Mutating a minibinder against FlgN

Target, the FlgN protein of Insulibacter thermoxylanivorax: MVTQRESSRTAYVQLIEVLERYTQIYRGLIQTAEEKRQLLVRSQDHELRELAARENEWLAEFSQCEKLRKQAAVKLQETVGQKVDEEASLSDLQLILENEEQANQLRMIQQQLQQLAKQLHDLNERNQALLQQSMVLIHDLRDSLVGRPAESEYVYENPKAASTGIKRQSGIDFRT

Starting binder, 66 residues: SLQEQVDIYEKEIEEYEKQGKDNSPEYQEVIKKLLPVLKALYDRNEEILKQNPNSDEYKELLEVFN

Modelled complex:
Amino acid sequence: MVTQRESSRTAYVQLIEVLERYTQIYRGLIQTAEEKRQLLVRSQDHELRELAARENEWLAEFSQCEKLRKQAAVKLQETVGQKVDEEASLSDLQLILENEEQANQLRMIQQQLQQLAKQLHDLNERNQALLQQSMVLIHDLRDSLVGRPAESEYVYENPKAASTGIKRQSGIDFRT
Amino acid sequence: SLQEQVDIYEKEIEEYEKQGKDNSPEYQEVIKKLLPVLKALYDRNEEILKQNPNSDEYKELLEVFN
């Protein structure tokens, strides 16, 4: 027979264990975001497909953790006699915990999760900006190359001006 | 890689331009080789942008503890 106090402690431990799994999910995705940044510079499609598969595995773990977190939160609310809210936040749960050490531990883990999520968001924003910048440069280069006349004779037949260097068509740069 | 191919072809294009050969058949041939590589790189980058982290589930992951 499990007492009310033992059931509340069990629900709390289950919540903390699930929250630790979220930290591993965020750290795993942070690692993939860092690897993706390197791949954006030297792109290999095989490595990108493997990285996407790893991301999807972490998302599957997130989905399972969402179910388990809500179950633990419901159990915790029931054992302390609160009206059950399946959507209770970690801040809401901190307020119903009578044990100050548990409330403080939950707050510390919440802050760690928030910091990891922000770090992951910032890495993803950086990767997206790099990709978008690369696509603009590629587009501009393609446009520059498609418009080039095949019969432009006059600029390219002035090799005798070697002392002034090779003349270029003004304002044309393949790299921009 | 695709980016390495772009770098190689861009260097060849620059070299022809320095020599005043940017109206030659060889110069045009390098451009013909570079254009499909640029398209492939653009398409690959566009595909990456359609994936994570832009899915609804990934966005939920980023926001769940806010």

The site is mostly helical. The binder's second helix runs along target Leu131, Met135, Ile138, Leu141, Arg142 and Leu145. Its third helix and tail lie against a hydrophobic patch that includes target Tyr26, Leu29, Phe62 and Leu120. Nothing here is measured: all structures and effects on binding are computed.

Against the starting design, S1T+K39A+I48F+E57N likely loses on predicted binding. Phe48, on the second helix, adds target Leu40 and Leu48 to its contact with Leu131. The shorter Asn57, however, gives up packing on target Leu59 and Phe62 and a hydrogen bond to Ser63, which may outweigh that gain. Positions 1 and 39 make little contact either way.

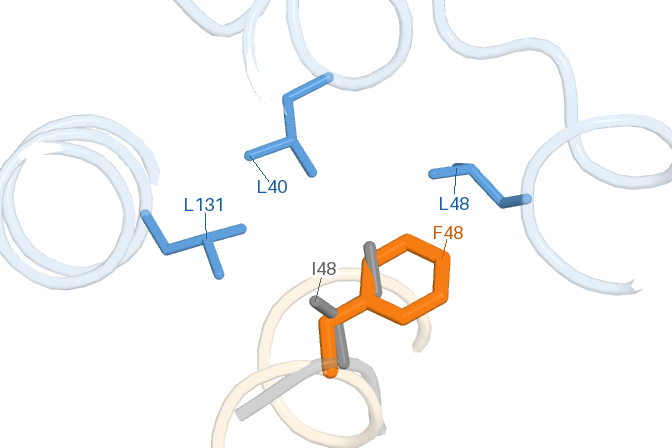
I48F near target Leu40, Leu48 and Leu131, with the old side chain gray, the new one orange and target residues blue. Each close-up shows one of several predicted models, with close polar atoms joined by dashes; some don't hold up in repeat predictions, and the text doesn't count them.

Relative to the start, E17Q+G20S+K39V is predicted to bind worse. Neutral Gln17, on the first helix, cannot keep the glutamate's salt bridge to target Arg168. Ser20 and Val39 offer almost no contact in return.

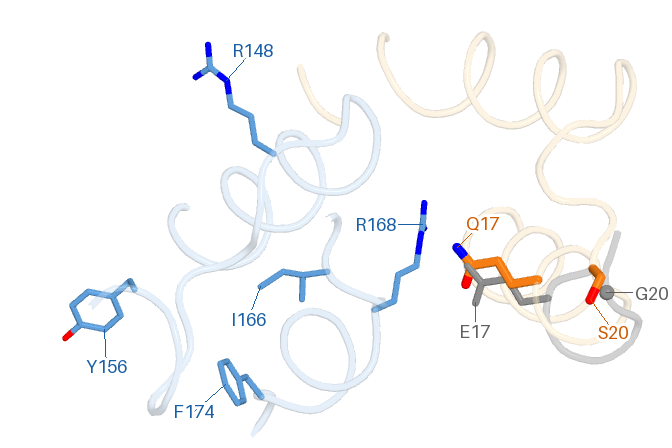
E17Q and G20S with target Arg148, Tyr156 and Arg168.

Next is L35N+R44K+N52Y+E57D. Predicted outcome: loss of affinity. Asn35 trades packing on target Arg142, Leu145 and Val146 for a hydrogen bond to Arg142. Lys44 loses the salt bridge to target Asp45, Tyr52 drops the hydrogen bonds to Lys36 and Asn56, and Asp57 hardly reaches the target. Any of these could contribute.

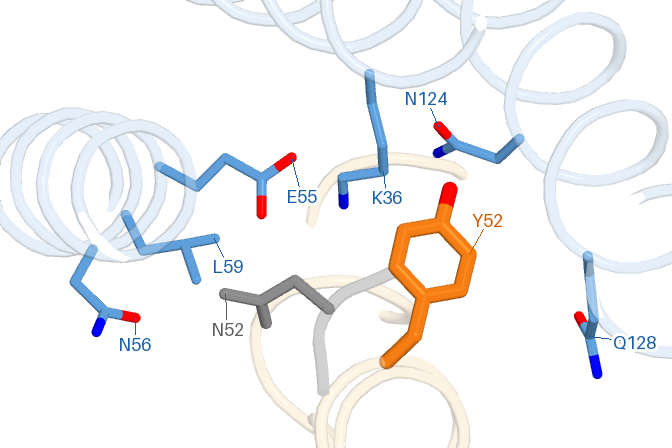
N52Y with target Lys36, Asn56 and Asn124.

Consider E10L+I31E+L49I. It is predicted to hurt binding. Glu31 puts a charge against greasy target Leu145, plausibly a poor match. Ile49 lets go of target Gln128 and Gln132, Leu10 stays on Leu141, and the binder shifts.

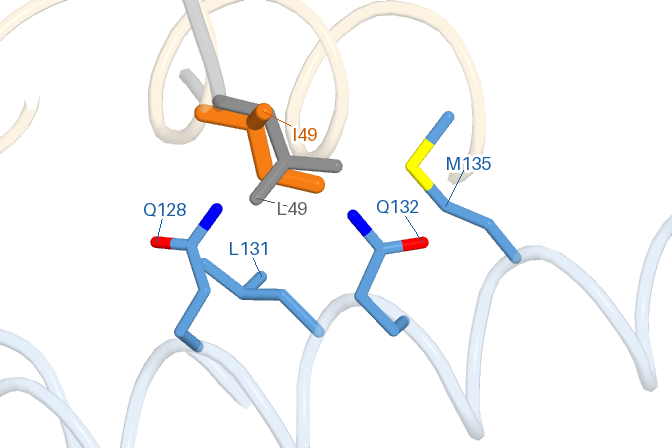
L49I with target Gln128, Leu131, Gln132 and Met135.

The L49A+P53G+V64R mutant is expected to bind more avidly than the start. Arg64, in the tail, forms a salt bridge with target Glu66, despite nearby Arg69. Ala49 packs less widely, but its backbone hydrogen-bonds to target Gln128, while Gly53 leaves Asn124. Binder Asn52 rearranges to hydrogen-bond with target Lys36, Gln128 and the Asn124 backbone, perhaps because its smaller neighbors make room. All three mutations carry forward.

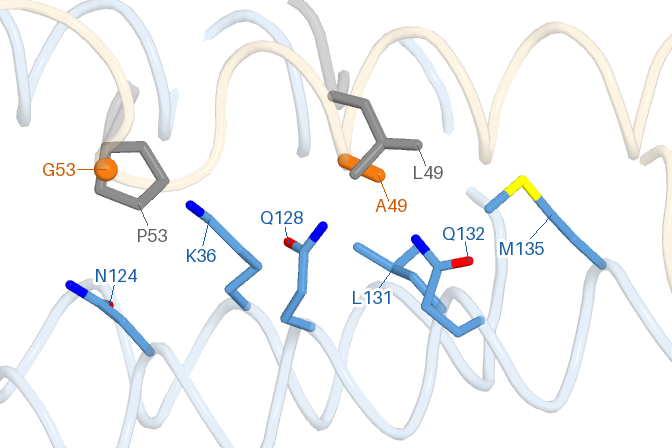
L49A and P53G with target Asn124, Gln128 and Leu131.

Against the best design so far, E10K+L35A+F65K+N66M loses heavily on predicted binding. Phe65 had filled a pocket of target Leu19, Tyr22, Tyr26, Leu90 and Leu113. Lys65 instead pairs with target Glu87, and Met66 takes over only part of that pocket. Ala35 also leaves its patch around target Leu145, and the binder shifts. The new polar contacts seem poor compensation for the lost packing.

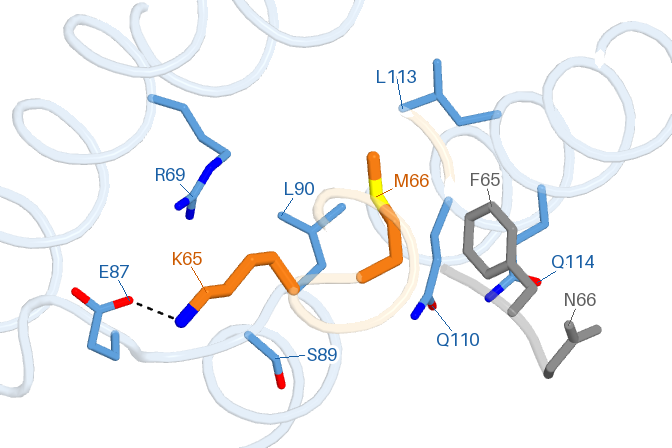
F65K and N66M with target Glu87, Leu90 and Leu113, the old binder overlaid on the new pose.

Relative to the best design so far, E17M+K39R+Y42S+R44W is predicted to bind worse. Trp44 spreads over target Leu40, Ser43, Asp45 and Leu48. But Ser42 is too small to cover target Met135 and Ile138 as tyrosine did, and Arg39 brings a positive charge close to Arg142. Met17 makes no lasting contact.

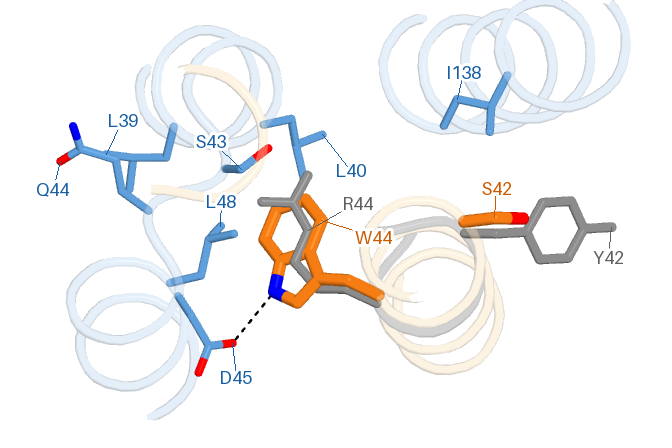
R44W and Y42S with target Leu40, Asp45, Leu48 and Ile138.

Next is L35I+N45H+Y58N. Predicted outcome: little change in affinity. His45 gains packing on target Ile138 but loses a hydrogen bond to Ser134, and Ile35 retains only Leu145. Asn58 surrenders the tyrosine's packing on target Leu29, Leu59 and Leu120 and its bond to Asn124. New contacts from binder Gln3 and Leu41 to target Asp45 may offset these losses. The variant is not kept.

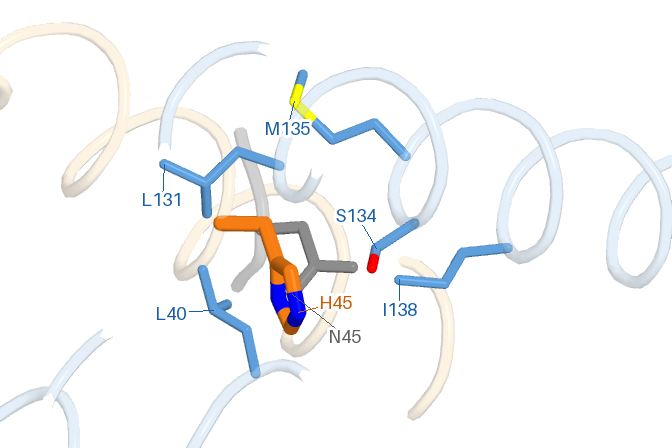
N45H with target Leu131, Ser134, Met135 and Ile138.

Consider L2V+E17D+Y42F+L61W. It is predicted to hurt binding badly. Leu61, on the third helix, sat among target Tyr26, Leu29 and Phe62. Trp61 no longer packs on the first two and lies toward Ser63 and Glu66, suggesting it is too bulky for the spot. Phe42 keeps the tyrosine's partners, and positions 2 and 17 are peripheral here.

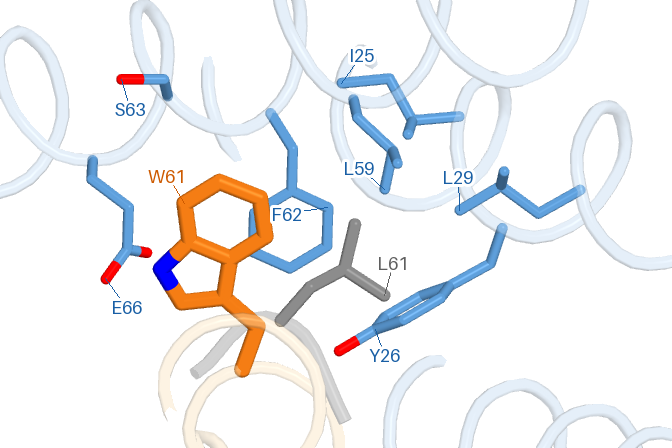
L61W with target Tyr26, Leu29, Phe62 and Glu66.

The K39D+N45H+Y58N+L62Y mutant is expected to bind more avidly than the best design so far. Asp39 turns a like-charged neighbor of target Arg142 into a salt-bridge partner. Tyr62 keeps the packing on target Leu120 and His121 and supplies a hydrogen bond to Asn124, replacing the one lost with Tyr58. His45 packs broadly, and the binder's first three residues hydrogen-bond to target Asp45. Since N45H and Y58N appeared in a tie, the difference may lie in Asp39, Tyr62 or the retained Leu35. All four mutations carry forward.

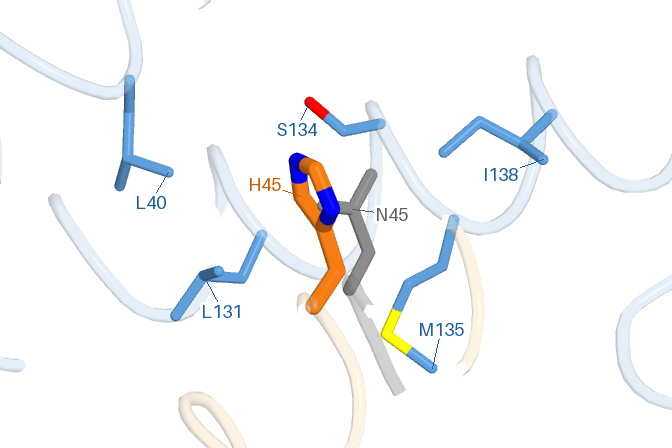
N45H with target Leu40, Leu131, Met135 and Ile138.

Against this new best design, D22E+I48T+D56E roughly ties on predicted binding. Thr48 loses target Leu48 but keeps Lys36 and Leu131, and the two acidic swaps are largely away from the interface. None is kept.

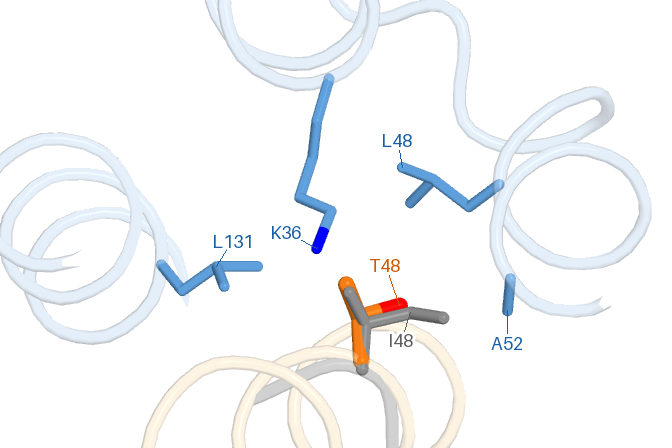
I48T with target Lys36, Leu48 and Leu131.

Relative to the best design so far, L41M+N52H+F65W is predicted to bind worse. His52 holds target Lys36 but loses the bonds to Gln128 and Asn124. Met41 leaves target Asp45, as do the binder's first two residues. Trp65 stays in the pocket and adds a hydrogen bond to target Tyr26, so the cost may lie elsewhere.

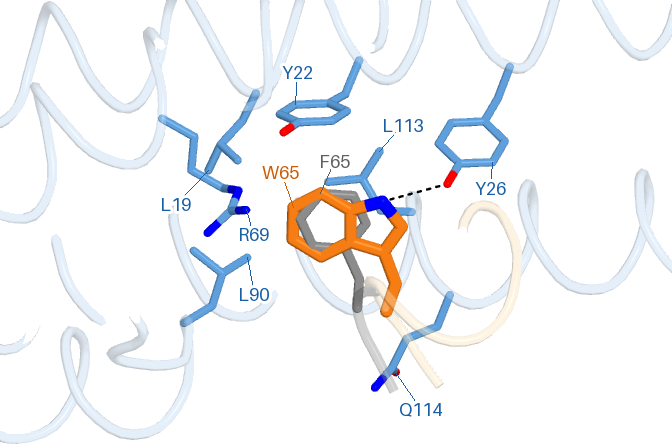
F65W with target Leu19, Tyr22, Tyr26, Leu90 and Leu113.

Next is S1D+N52Y+E57D+Y62L. Predicted outcome: loss of affinity. Tyr52 replaces the asparagine's hydrogen-bond network with packing and a bond to target Asn127. Leu62 cannot hydrogen-bond to target Asn124. Asp1 loses the serine's bond to target Asp45, possibly through charge repulsion, and the binder shifts.

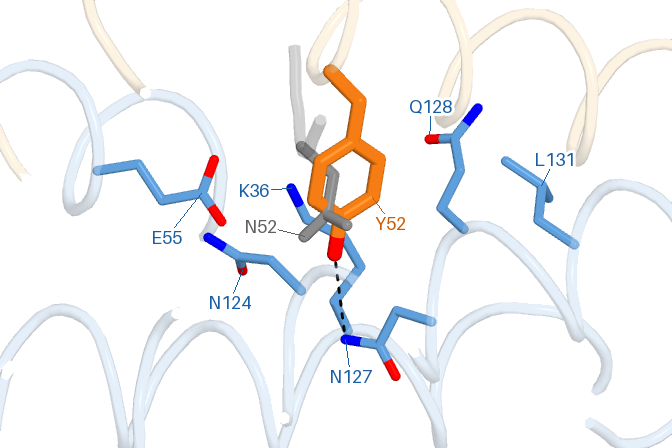
N52Y with target Lys36, Asn124, Asn127 and Gln128.

Consider E10R+E46M+A49N+L61K. It is predicted to hurt binding severely. Lys61 stops packing on target Tyr26, Leu29 and Leu120, as might be expected of a charge in a hydrophobic hollow. Asn49 loses the backbone bond to target Gln128, while Arg10 and Met46 keep their old partners.

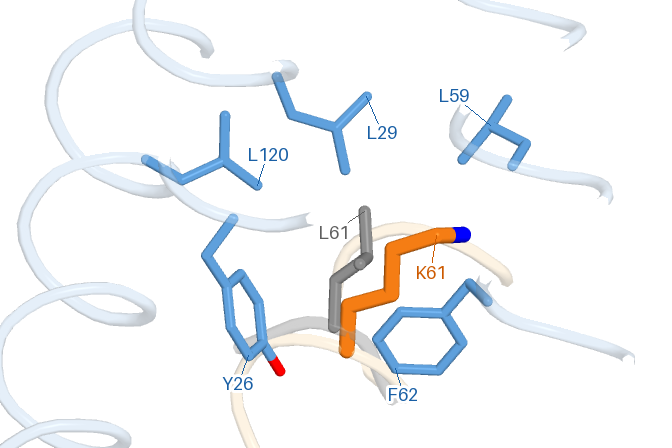
L61K with target Tyr26, Leu29, Leu59, Phe62 and Leu120.

The E10Y+I31W+Y42W+L61E mutant is expected to bind far less avidly than the best design so far. Glu61 retains only target Phe62, again suggesting that the hollow prefers leucine. Tyr10 leaves target Leu141. The tryptophans still touch target Leu145, Met135 and Ile138, though their bulk may contribute to the binder's shift.

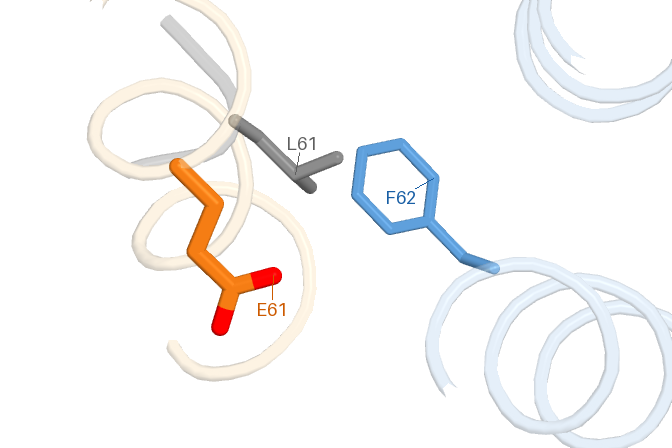
L61E with target Phe62, the old binder overlaid on the new pose.

Against the best design so far, L2K+V6I+L38F+D39T loses on predicted binding by a wide margin. Thr39 forfeits the salt bridge to target Arg142. Phe38 adds target Leu145 to its packing on Ile138, Leu141 and Arg142, but the binder shifts and its first three residues lose their bonds to Asp45. The larger ring may disturb the fit.

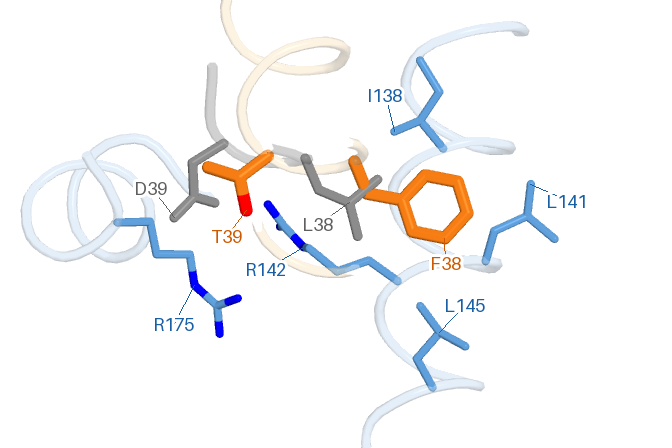
L38F and D39T with target Ile138, Leu141, Arg142 and Leu145.

Relative to the best design so far, L35M+E46G+G53P is predicted to bind much worse. Met35 misses target Val146, and Gly46 nearly leaves Met135 and may weaken the second helix. Pro53 regains target Asn124, yet the binder shifts and its N-terminus loses the bonds to Asp45.

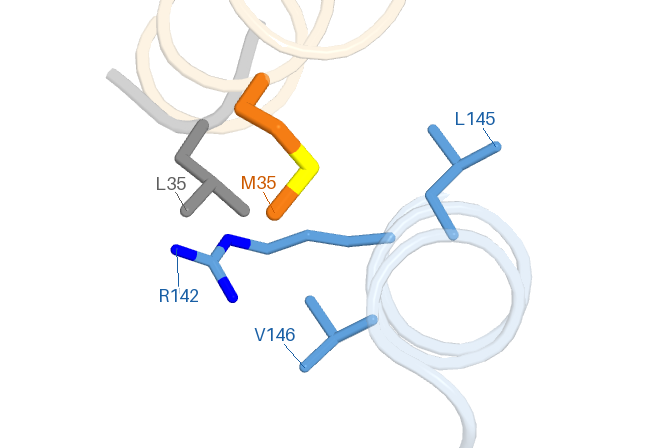
L35M with target Arg142, Leu145 and Val146.

Next is S1N+E17W+Y42V. Predicted outcome: a large loss of affinity. Trp17 exchanges a salt bridge with target Arg148 for packing on Ile166. Val42 keeps target Ile138 and gains His139 but loses Met135. Asn1 drops the bond to target Asp45 as the binder shifts. These losses may add up.

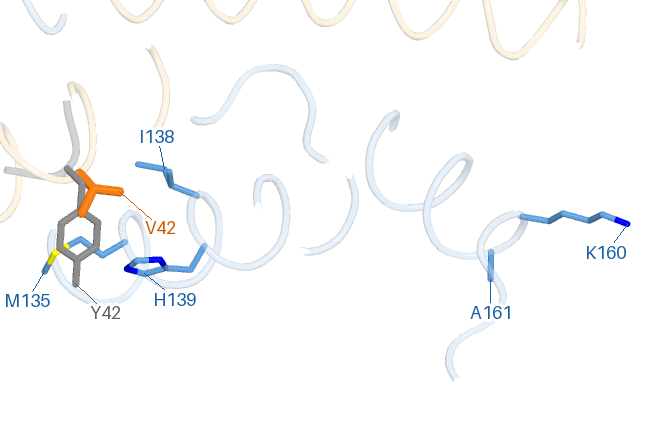
Y42V with target Met135, Ile138 and His139.

The best design overall carries K39D+N45H+L49A+P53G+Y58N+L62Y+V64R. It is predicted to bind better than the start, with a confidently modelled interface: SLQEQVDIYEKEIEEYEKQGKDNSPEYQEVIKKLLPVLDALYDRHEEIAKQNGNSDENKELYERFN

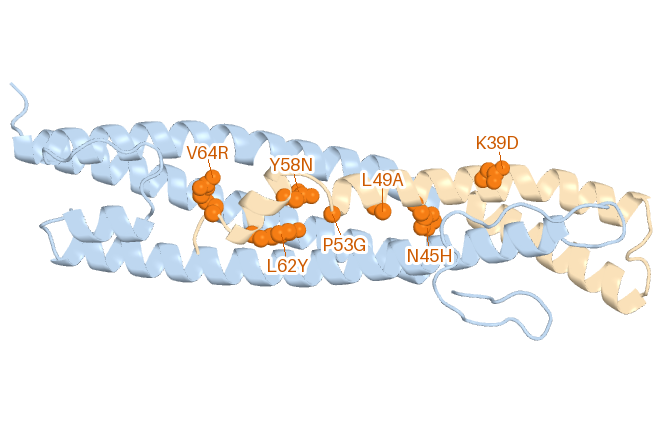
The final complex, target pale blue and binder pale orange, with side chains that differ from the start as orange spheres.

Every variant combines mutations, so preferences at single positions are inferences. At the binder's C-terminal end, the predictions favor Leu61 in the hollow by target Tyr26 and Leu29, and an aromatic residue at 65 in the pocket by Tyr22 and Leu113. Along the second helix they favor Ile31, Leu35, Leu38 and Tyr42 against the target stripe from Met135 to Val146, with small residues at 49 and 53 around Asn52. The favored polar pairs join binder Asp39 to target Arg142, binder Arg64 to target Glu66, binder Tyr62 to target Asn124, binder Glu17 to target Arg148, and the binder's N-terminus to target Asp45. Threonine at 48 and the loss of Tyr58 appear tolerable. The predictions argue against charge at binder positions 31, 61 and 65, bulky rings at 38, 52 and 61, and small side chains at 35 and 42.